Reshaping an antibody against a LytTR-type domain

A glutamate on one strand of the target lay against the antibody's second heavy-chain loop, taking hydrogen bonds from its backbone. The target was an HTH LytTR-type domain-containing protein from a Verrucomicrobiota bacterium, and the binder an antibody Fv, numbered sequentially along each chain. All structures and binding changes here were computed, not measured.

Target: MKRADSPSKEAMQHAREHPAIKHGRTAARSDIDALRRRRARSHYLRRLVVKTGDKVVILKTGDIDAIESAGNYVAVQFGKESHILRASLSALAAQLDPKKFLRISRSAIVNLDHVKELLPMPKGEQAIVLHNGKHFAMTLDLHEAERALRFS

Starting antibody: VH: EVQLVESGGGLVQPGGSLRLSCVASGLTVSKHIMSWVRQAPGKGLEWVSAIGGSLGFTYYSDSVKGRFTISRDSSMNTLYLQMDSLRVEDTAVYFCARNPDGDDDDDDDDGTDFEYWGQGTLVTVSS VL: QSVVTQPPSVSAAPGQKVTISCSGGSFINDDVFVSWYQQLPGTAPKLLIYDDNKRPSGIPDRFSGSKSGTSATLDITGLQTGDEADYYCGTISLALQSYVFGGGTKLTVL

Computed backbone of the complex, before any changes:
Amino acid sequence: MKRADSPSKEAMQHAREHPAIKHGRTAARSDIDALRRRRARSHYLRRLVVKTGDKVVILKTGDIDAIESAGNYVAVQFGKESHILRASLSALAAQLDPKKFLRISRSAIVNLDHVKELLPMPKGEQAIVLHNGKHFAMTLDLHEAERALRFS
Amino acid sequence: EVQLVESGGGLVQPGGSLRLSCVASGLTVSKHIMSWVRQAPGKGLEWVSAIGGSLGFTYYSDSVKGRFTISRDSSMNTLYLQMDSLRVEDTAVYFCARNPDGDDDDDDDDGTDFEYWGQGTLVTVSS
Amino acid sequence: QSVVTQPPSVSAAPGQKVTISCSGGSFINDDVFVSWYQQLPGTAPKLLIYDDNKRPSGIPDRFSGSKSGTSATLDITGLQTGDEADYYCGTISLALQSYVFGGGTKLTVL
Repeated sequence: MKRADSPSKEAMQHAREHPAIKHGRTAARSDIDALRRRRARSHYLRRLVVKTGDKVVILKTGDIDAIESAGNYVAVQFGKESHILRASLSALAAQLDPKKFLRISRSAIVNLDHVKELLPMPKGEQAIVLHNGKHFAMTLDLHEAERALRFS
Repeated sequence: EVQLVESGGGLVQPGGSLRLSCVASGLTVSKHIMSWVRQAPGKGLEWVSAIGGSLGFTYYSDSVKGRFTISRDSSMNTLYLQMDSLRVEDTAVYFCARNPDGDDDDDDDDGTDFEYWGQGTLVTVSS
Repeated sequence: QSVVTQPPSVSAAPGQKVTISCSGGSFINDDVFVSWYQQLPGTAPKLLIYDDNKRPSGIPDRFSGSKSGTSATLDITGLQTGDEADYYCGTISLALQSYVFGGGTKLTVL
């Protein structure tokens, strides 16, 4: 069993801090650096295009709740809808903004903007709760999840 | 080594309810996509419902949506199908099964599992 | 009723080859993978083929699958009396967001 046509795995250029205007003499270089960071960040998907039979559904990535691996497919949770498409979860994760999406296990990614709360669980497990009321176990520790949420 | 054992089938009148159970050993129900598949006497296979792995989202065929509820209990390693508002056309042998796993890529190294089936439990809805 | 079509029956003599088709119109395409299942009389189904053309461990290579366009096929060569069974194709339906089986094919070994 194999996945075909994995999306590009170009490494995201790491985000640089966006410098505030500090001194007039360095403003021009700060603007150039900010433009480079913005161009690097524009490599993340803003929309997911899903073929369903004879139509194409466009999903804004910011409205995705979660993505789950399903064999050679992923199931994209989008409000009350679920959309299945052929994709590798790892390849898709590489195309999503890591400040917005967190891989919480080998089989699941959540949208950090849709997280309601984090709950410690017995036996050292951690749970992530979305605004839609769903609870999910995660392999990250609570501190890692809290850090990701601060910078989402 | 993997074993799926269904129970809870029986005879029920239209409009009645049953809950099916599928006890698993040799695999962890909450780590895999699990399905119920049914087969009416003398007929083909019909997928009924699935519950996803770590996120636990549920999926239903149109024929049962709103009447059946799939669930699982990780502590009992058991998959359930609650069947309400039963109809004569729901008469079938009900199997629990694990859906085929994904490929062995770097992100999915929990091993390569193949789909496994239970032996089925008979539900008869008699008018 | 299944939207994925299989011939209702096929038959052949021992040692011969049989081909079972699975035609899905919009349900079988390059965006989905097809599996094949064998159901011997009185038993649960058994996975024969996954990912269009791959065999699980323990399935002999006289069973083979392929997919082209909107159709998939299961080939069985060196037919044996123990191959007499019902055969189903199956796939994810992206349009229905569900799993679908073909209607099934009864293989008789004469």

The first variant put arginine in place of heavy Gly52, which grazed that glutamate, target Glu68, and tyrosine in place of heavy Leu55, which touched target Glu68, Ala108 and Phe136. Its predicted binding trailed that of the starting design. No reliable pose emerged, though two larger side chains may have crowded the loop.

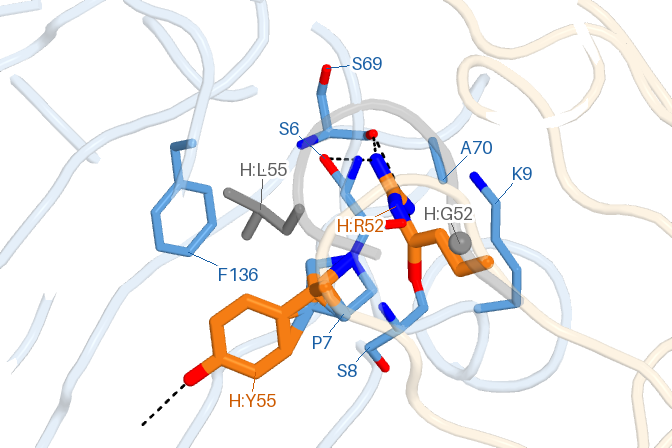
Heavy Gly52 to arginine and Leu55 to tyrosine near target Ser69, Ala70 and Phe136, with old side chains gray, new ones orange and target residues blue. Dashes in these pictures mark polar contacts in a single prediction; the discussion ignores those that don't recur across predictions.

Next came histidine in place of heavy Phe57, which rested on target Gln77, Lys134 and Phe136, and isoleucine in place of light Lys54, which had no lasting contact. With these introduced, binding was predicted to weaken sharply. The pose was again uncertain, but histidine may have been too polar for that patch.

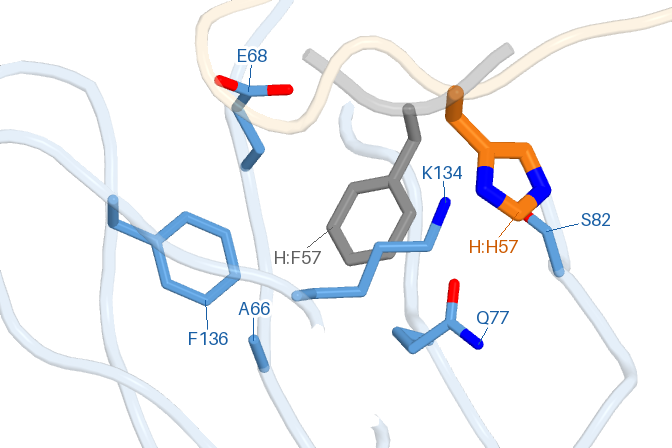
Heavy Phe57 to histidine, with target Gln77, Lys134 and Phe136.

Lysine then went in place of heavy Gly53, whose backbone bonded to target Glu68, and phenylalanine in place of heavy Pro100, which brushed target Gly71. For this variant, expected binding was stronger, and it became the running best. The lysine only skimmed target Glu68, Ser69 and Ser107, and the phenylalanine made no consistent contact. Positive charge near the glutamate may have helped, but neither mutation was tested alone.

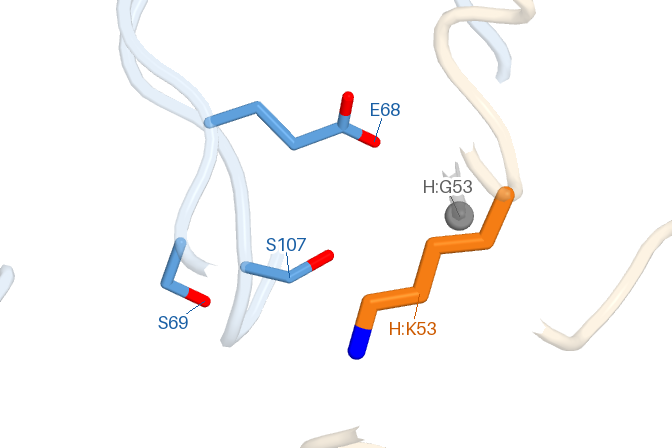
Heavy Gly53 to lysine, with target Glu68, Ser69 and Ser107.

Threonine in place of that lightly touching heavy Lys53 was paired with leucine in place of heavy Phe57, still on its patch. Predicted binding fell far behind the running best's. The pose shifted and threonine hydrogen-bonded to target Glu68 and Ser107, but leucine hardly reached its neighbors. Losing the phenyl ring, the positive charge or both probably outweighed the new bonds.

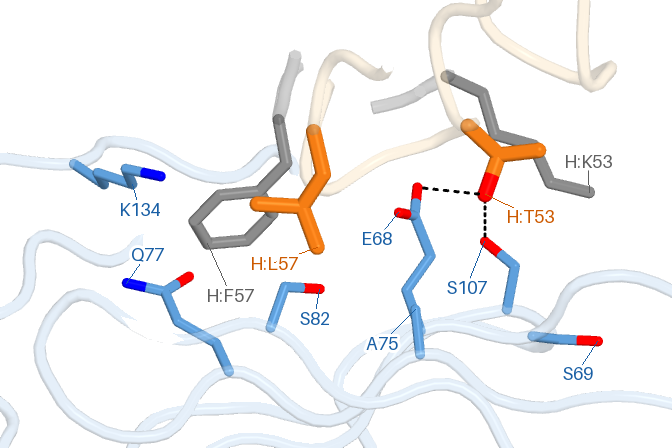
Heavy Phe57 to leucine and Lys53 to threonine, with target Glu68, Gln77 and Ser107.

Another variant had glutamine in place of light Asp51, which hydrogen-bonded to target Asn72, and leucine in place of light Gln97, which lay on target His83 and Ile84 and bonded to the latter's backbone. The model had binding weakening. Leucine packed along target Ser82 to Ile84, while glutamine merely brushed Asn72. Both positions lost their hydrogen bonds, a plausible cost.

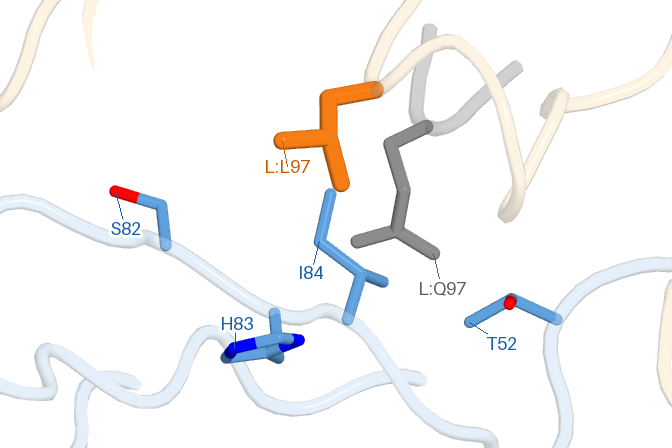
Light Gln97 to leucine, with target Ser82, His83 and Ile84.

Tyrosine was tried in place of light Leu94, which leaned on target Ile84. Expected binding was on par with the running best's, so leucine stayed. The ring reached target Tyr73, Ile84 and Leu85, suggesting room for bulk but little reward for it.

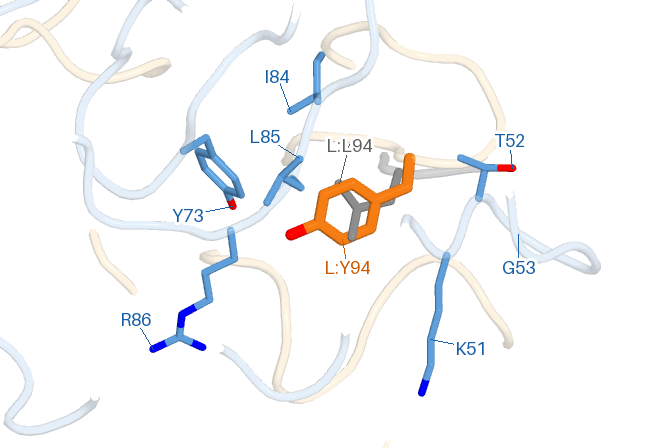
Light Leu94 to tyrosine, with target Tyr73, Ile84 and Leu85.

Leucine in place of light Ile92, which sat against target Tyr73, came with isoleucine in place of light Ala95, which grazed target Thr52 and Gly53. Computed binding lagged behind the running best's. The leucine packed on target Tyr73 and Ile84, and the isoleucine on target Gly53, so the contacts did not explain the loss.

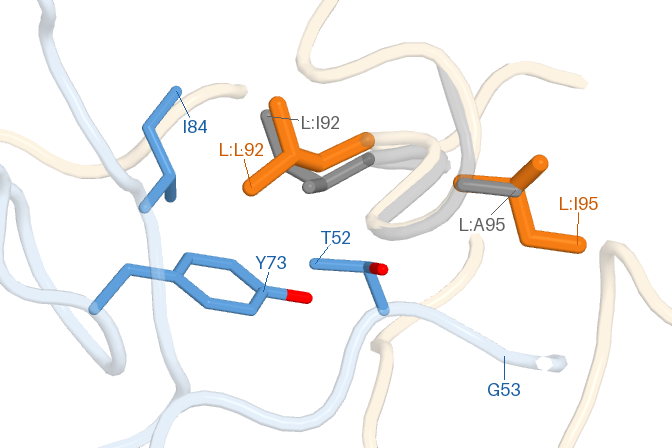
Light Ile92 to leucine and Ala95 to isoleucine, with target Gly53, Tyr73 and Ile84.

Glutamate went in place of heavy Asp110, which shared a backbone hydrogen bond with target Gly71, and serine in place of light Gln97, beside target His83 and Ile84. Binding was predicted to stay about the same, and neither was kept. The glutamate lost contact, while serine touched target Ile84 and bonded to the backbone of target Ser82, perhaps standing in for glutamine.

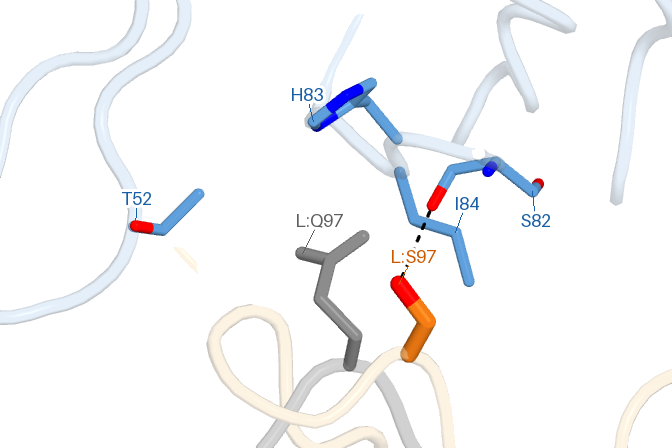
Light Gln97 to serine, with target Ser82, His83 and Ile84.

Threonine was put in place of light Leu96, which had no regular contact with the target. Expected binding was stronger, making this the running best. Threonine made no steady contact either, but the pose moved. Heavy Lys53 settled on target Glu68, heavy Ser54 met target Phe136, and heavy Phe57 traded Phe136 for target Ser82, while light Gln97 lost its hold on target His83 and its bond to Ile84. The benefit was presumably indirect, perhaps through loop shape.

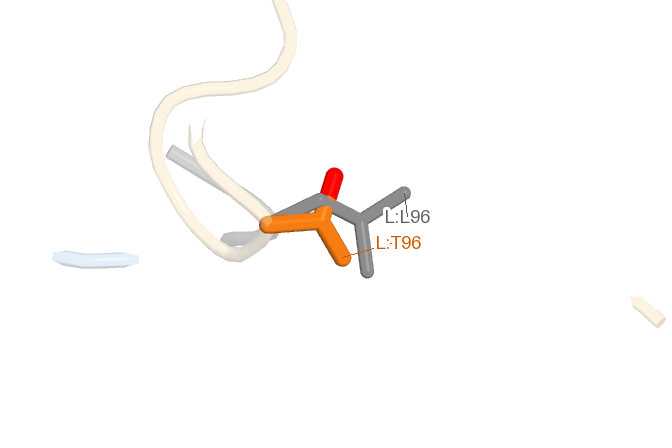
Light Leu96 to threonine, with no target residue close enough to draw.

Lysine followed in place of light Asp31, at the fringe of target Tyr73 and Arg86. Predicted binding trailed the running best's. The lysine skimmed those residues and target Lys51, and in the altered pose heavy Lys53 lost a bond to target Ser69. Repulsion from the two positive neighbors was a likely cause.

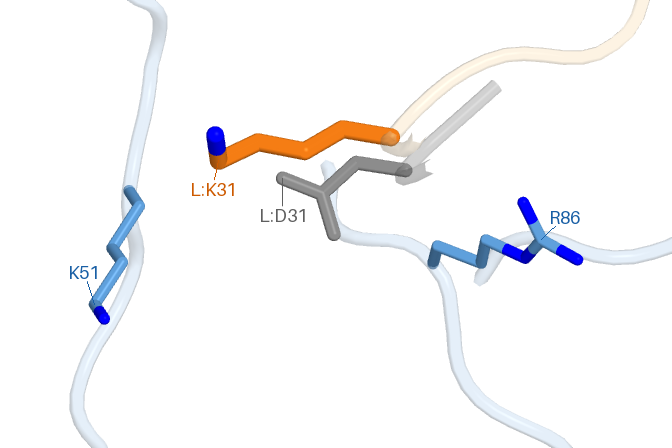
Light Asp31 to lysine, with target Lys51 and Arg86.

Methionine in place of heavy Ile33, which covered target Ala70, accompanied threonine in place of heavy Ser54, which touched target Phe136 and bonded to Glu68 through both backbone and side chain. Modelled binding weakened greatly. The pose shifted, methionine scarcely met target Ala70, and threonine's hydroxyl bonded to target Ser107 instead. Heavy Lys53 also loosened, so both mutations may have disturbed a close fit.

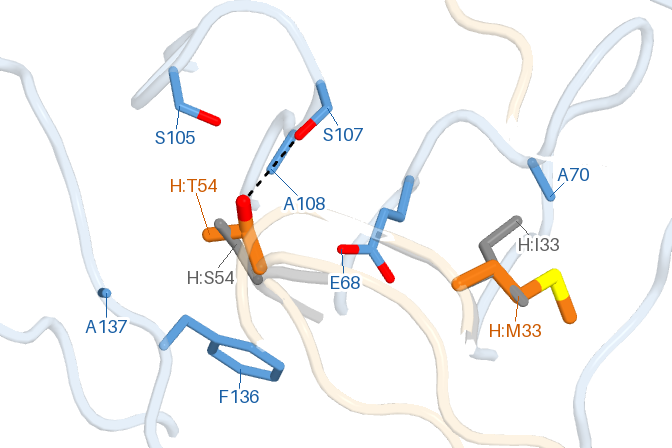
Heavy Ser54 to threonine and Ile33 to methionine near target Glu68, Ala70 and Ser107, with the old binder laid onto the new pose.

Tyrosine was then tried in place of heavy Ser54, on target Glu68, with methionine in place of light Leu94, now against target Tyr73 and Ile84. We'd expect weaker binding than the running best's. Methionine kept both contacts, but the pose moved, tyrosine lost the bonds to target Glu68, and heavy Lys53 lost those to target Ser69. The ring was probably too large.

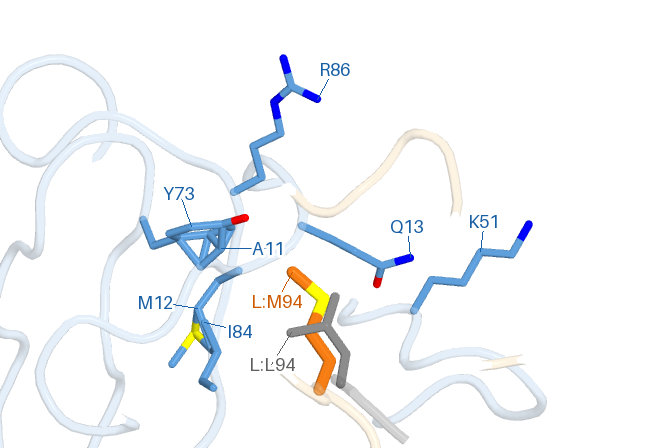
Light Leu94 to methionine, with target Tyr73 and Ile84.

Lysine in place of heavy Ser54, the partner of target Glu68, came with serine in place of light Asp31, near target Tyr73 and Arg86. Computed binding fell short of the running best's. In a shifted pose, lysine lay on target Ser105 and kept only the backbone bond to Glu68, while the new serine remained peripheral. Losing the hydroxyl bond or the light chain's negative charge could each have mattered.

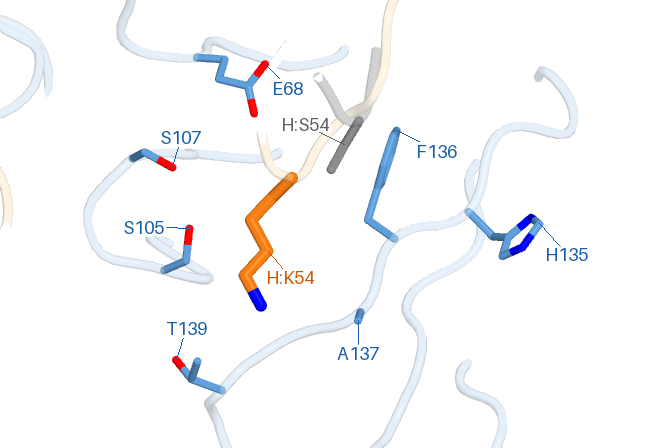
Heavy Ser54 to lysine, with target Glu68, Ser105 and Ser107.

Leucine went in place of heavy Asp101, which grazed target Ala70 and Gly71, and lysine in place of heavy Asp103, which rested on Gly71. Binding was predicted to improve, and both were kept. As the pose adjusted, leucine packed against target Ala70 and Tyr73, and its backbone bonded to target Asn72. The lysine made only glancing contact, and heavy Asp104 took over at target Gly71. A nonpolar side chain likely suited this surface better than aspartate, though the pair was never separated.

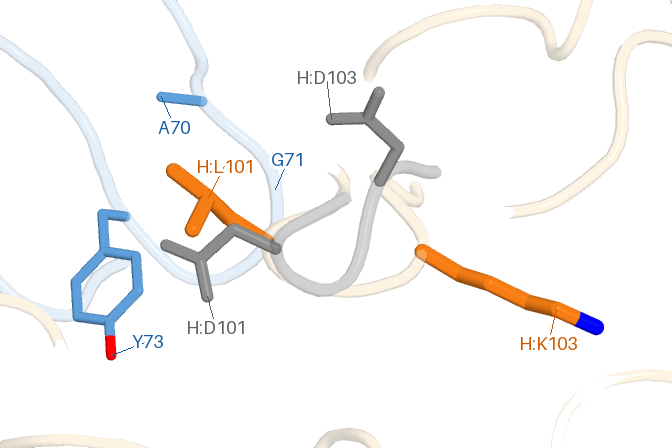
Heavy Asp101 to leucine and Asp103 to lysine, with target Ala70, Gly71 and Tyr73.

That variant was the best overall, with a confidently modelled interface and far better predicted binding than the start. It carried heavy Lys53, Phe100, Leu101 and Lys103, plus light Thr96.

Final antibody: VH: EVQLVESGGGLVQPGGSLRLSCVASGLTVSKHIMSWVRQAPGKGLEWVSAIGKSLGFTYYSDSVKGRFTISRDSSMNTLYLQMDSLRVEDTAVYFCARNFLGKDDDDDDDGTDFEYWGQGTLVTVSS VL: QSVVTQPPSVSAAPGQKVTISCSGGSFINDDVFVSWYQQLPGTAPKLLIYDDNKRPSGIPDRFSGSKSGTSATLDITGLQTGDEADYYCGTISLATQSYVFGGGTKLTVL

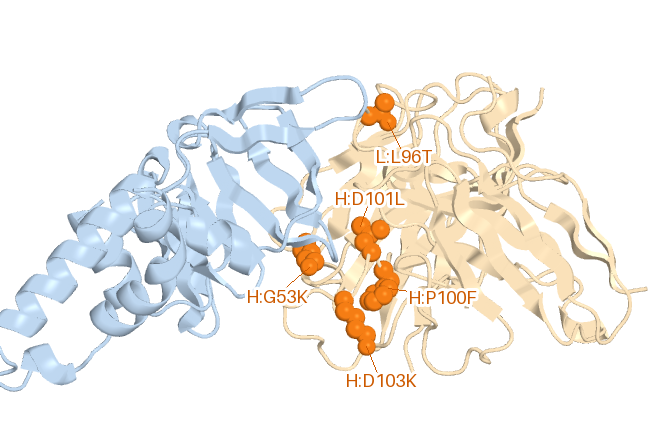
The final complex, with the target pale blue, the binder pale orange and side chains that differ from the start as orange spheres.

The predictions favored surrounding target Glu68 with lysine at heavy 53, a small hydroxyl at heavy 54 and leucine at heavy 55, with phenylalanine at heavy 57 against target Gln77 and Ser82. Around target Ala70, Tyr73 and Ile84 they favored nonpolar side chains: heavy Ile33 and Leu101, and light Phe33, Ile92 and Leu94. Light Asp51 bonded to target Asn72, heavy Asp108 paired with target Arg106, and light 97 appeared to suit a polar residue. Away from the contacts, threonine beat leucine at light 96. The changes to avoid, mostly judged from paired mutations, were enlarging heavy 52, 54 or 55, replacing heavy Phe57, and putting positive charge at light 31 beside target Lys51 and Arg86.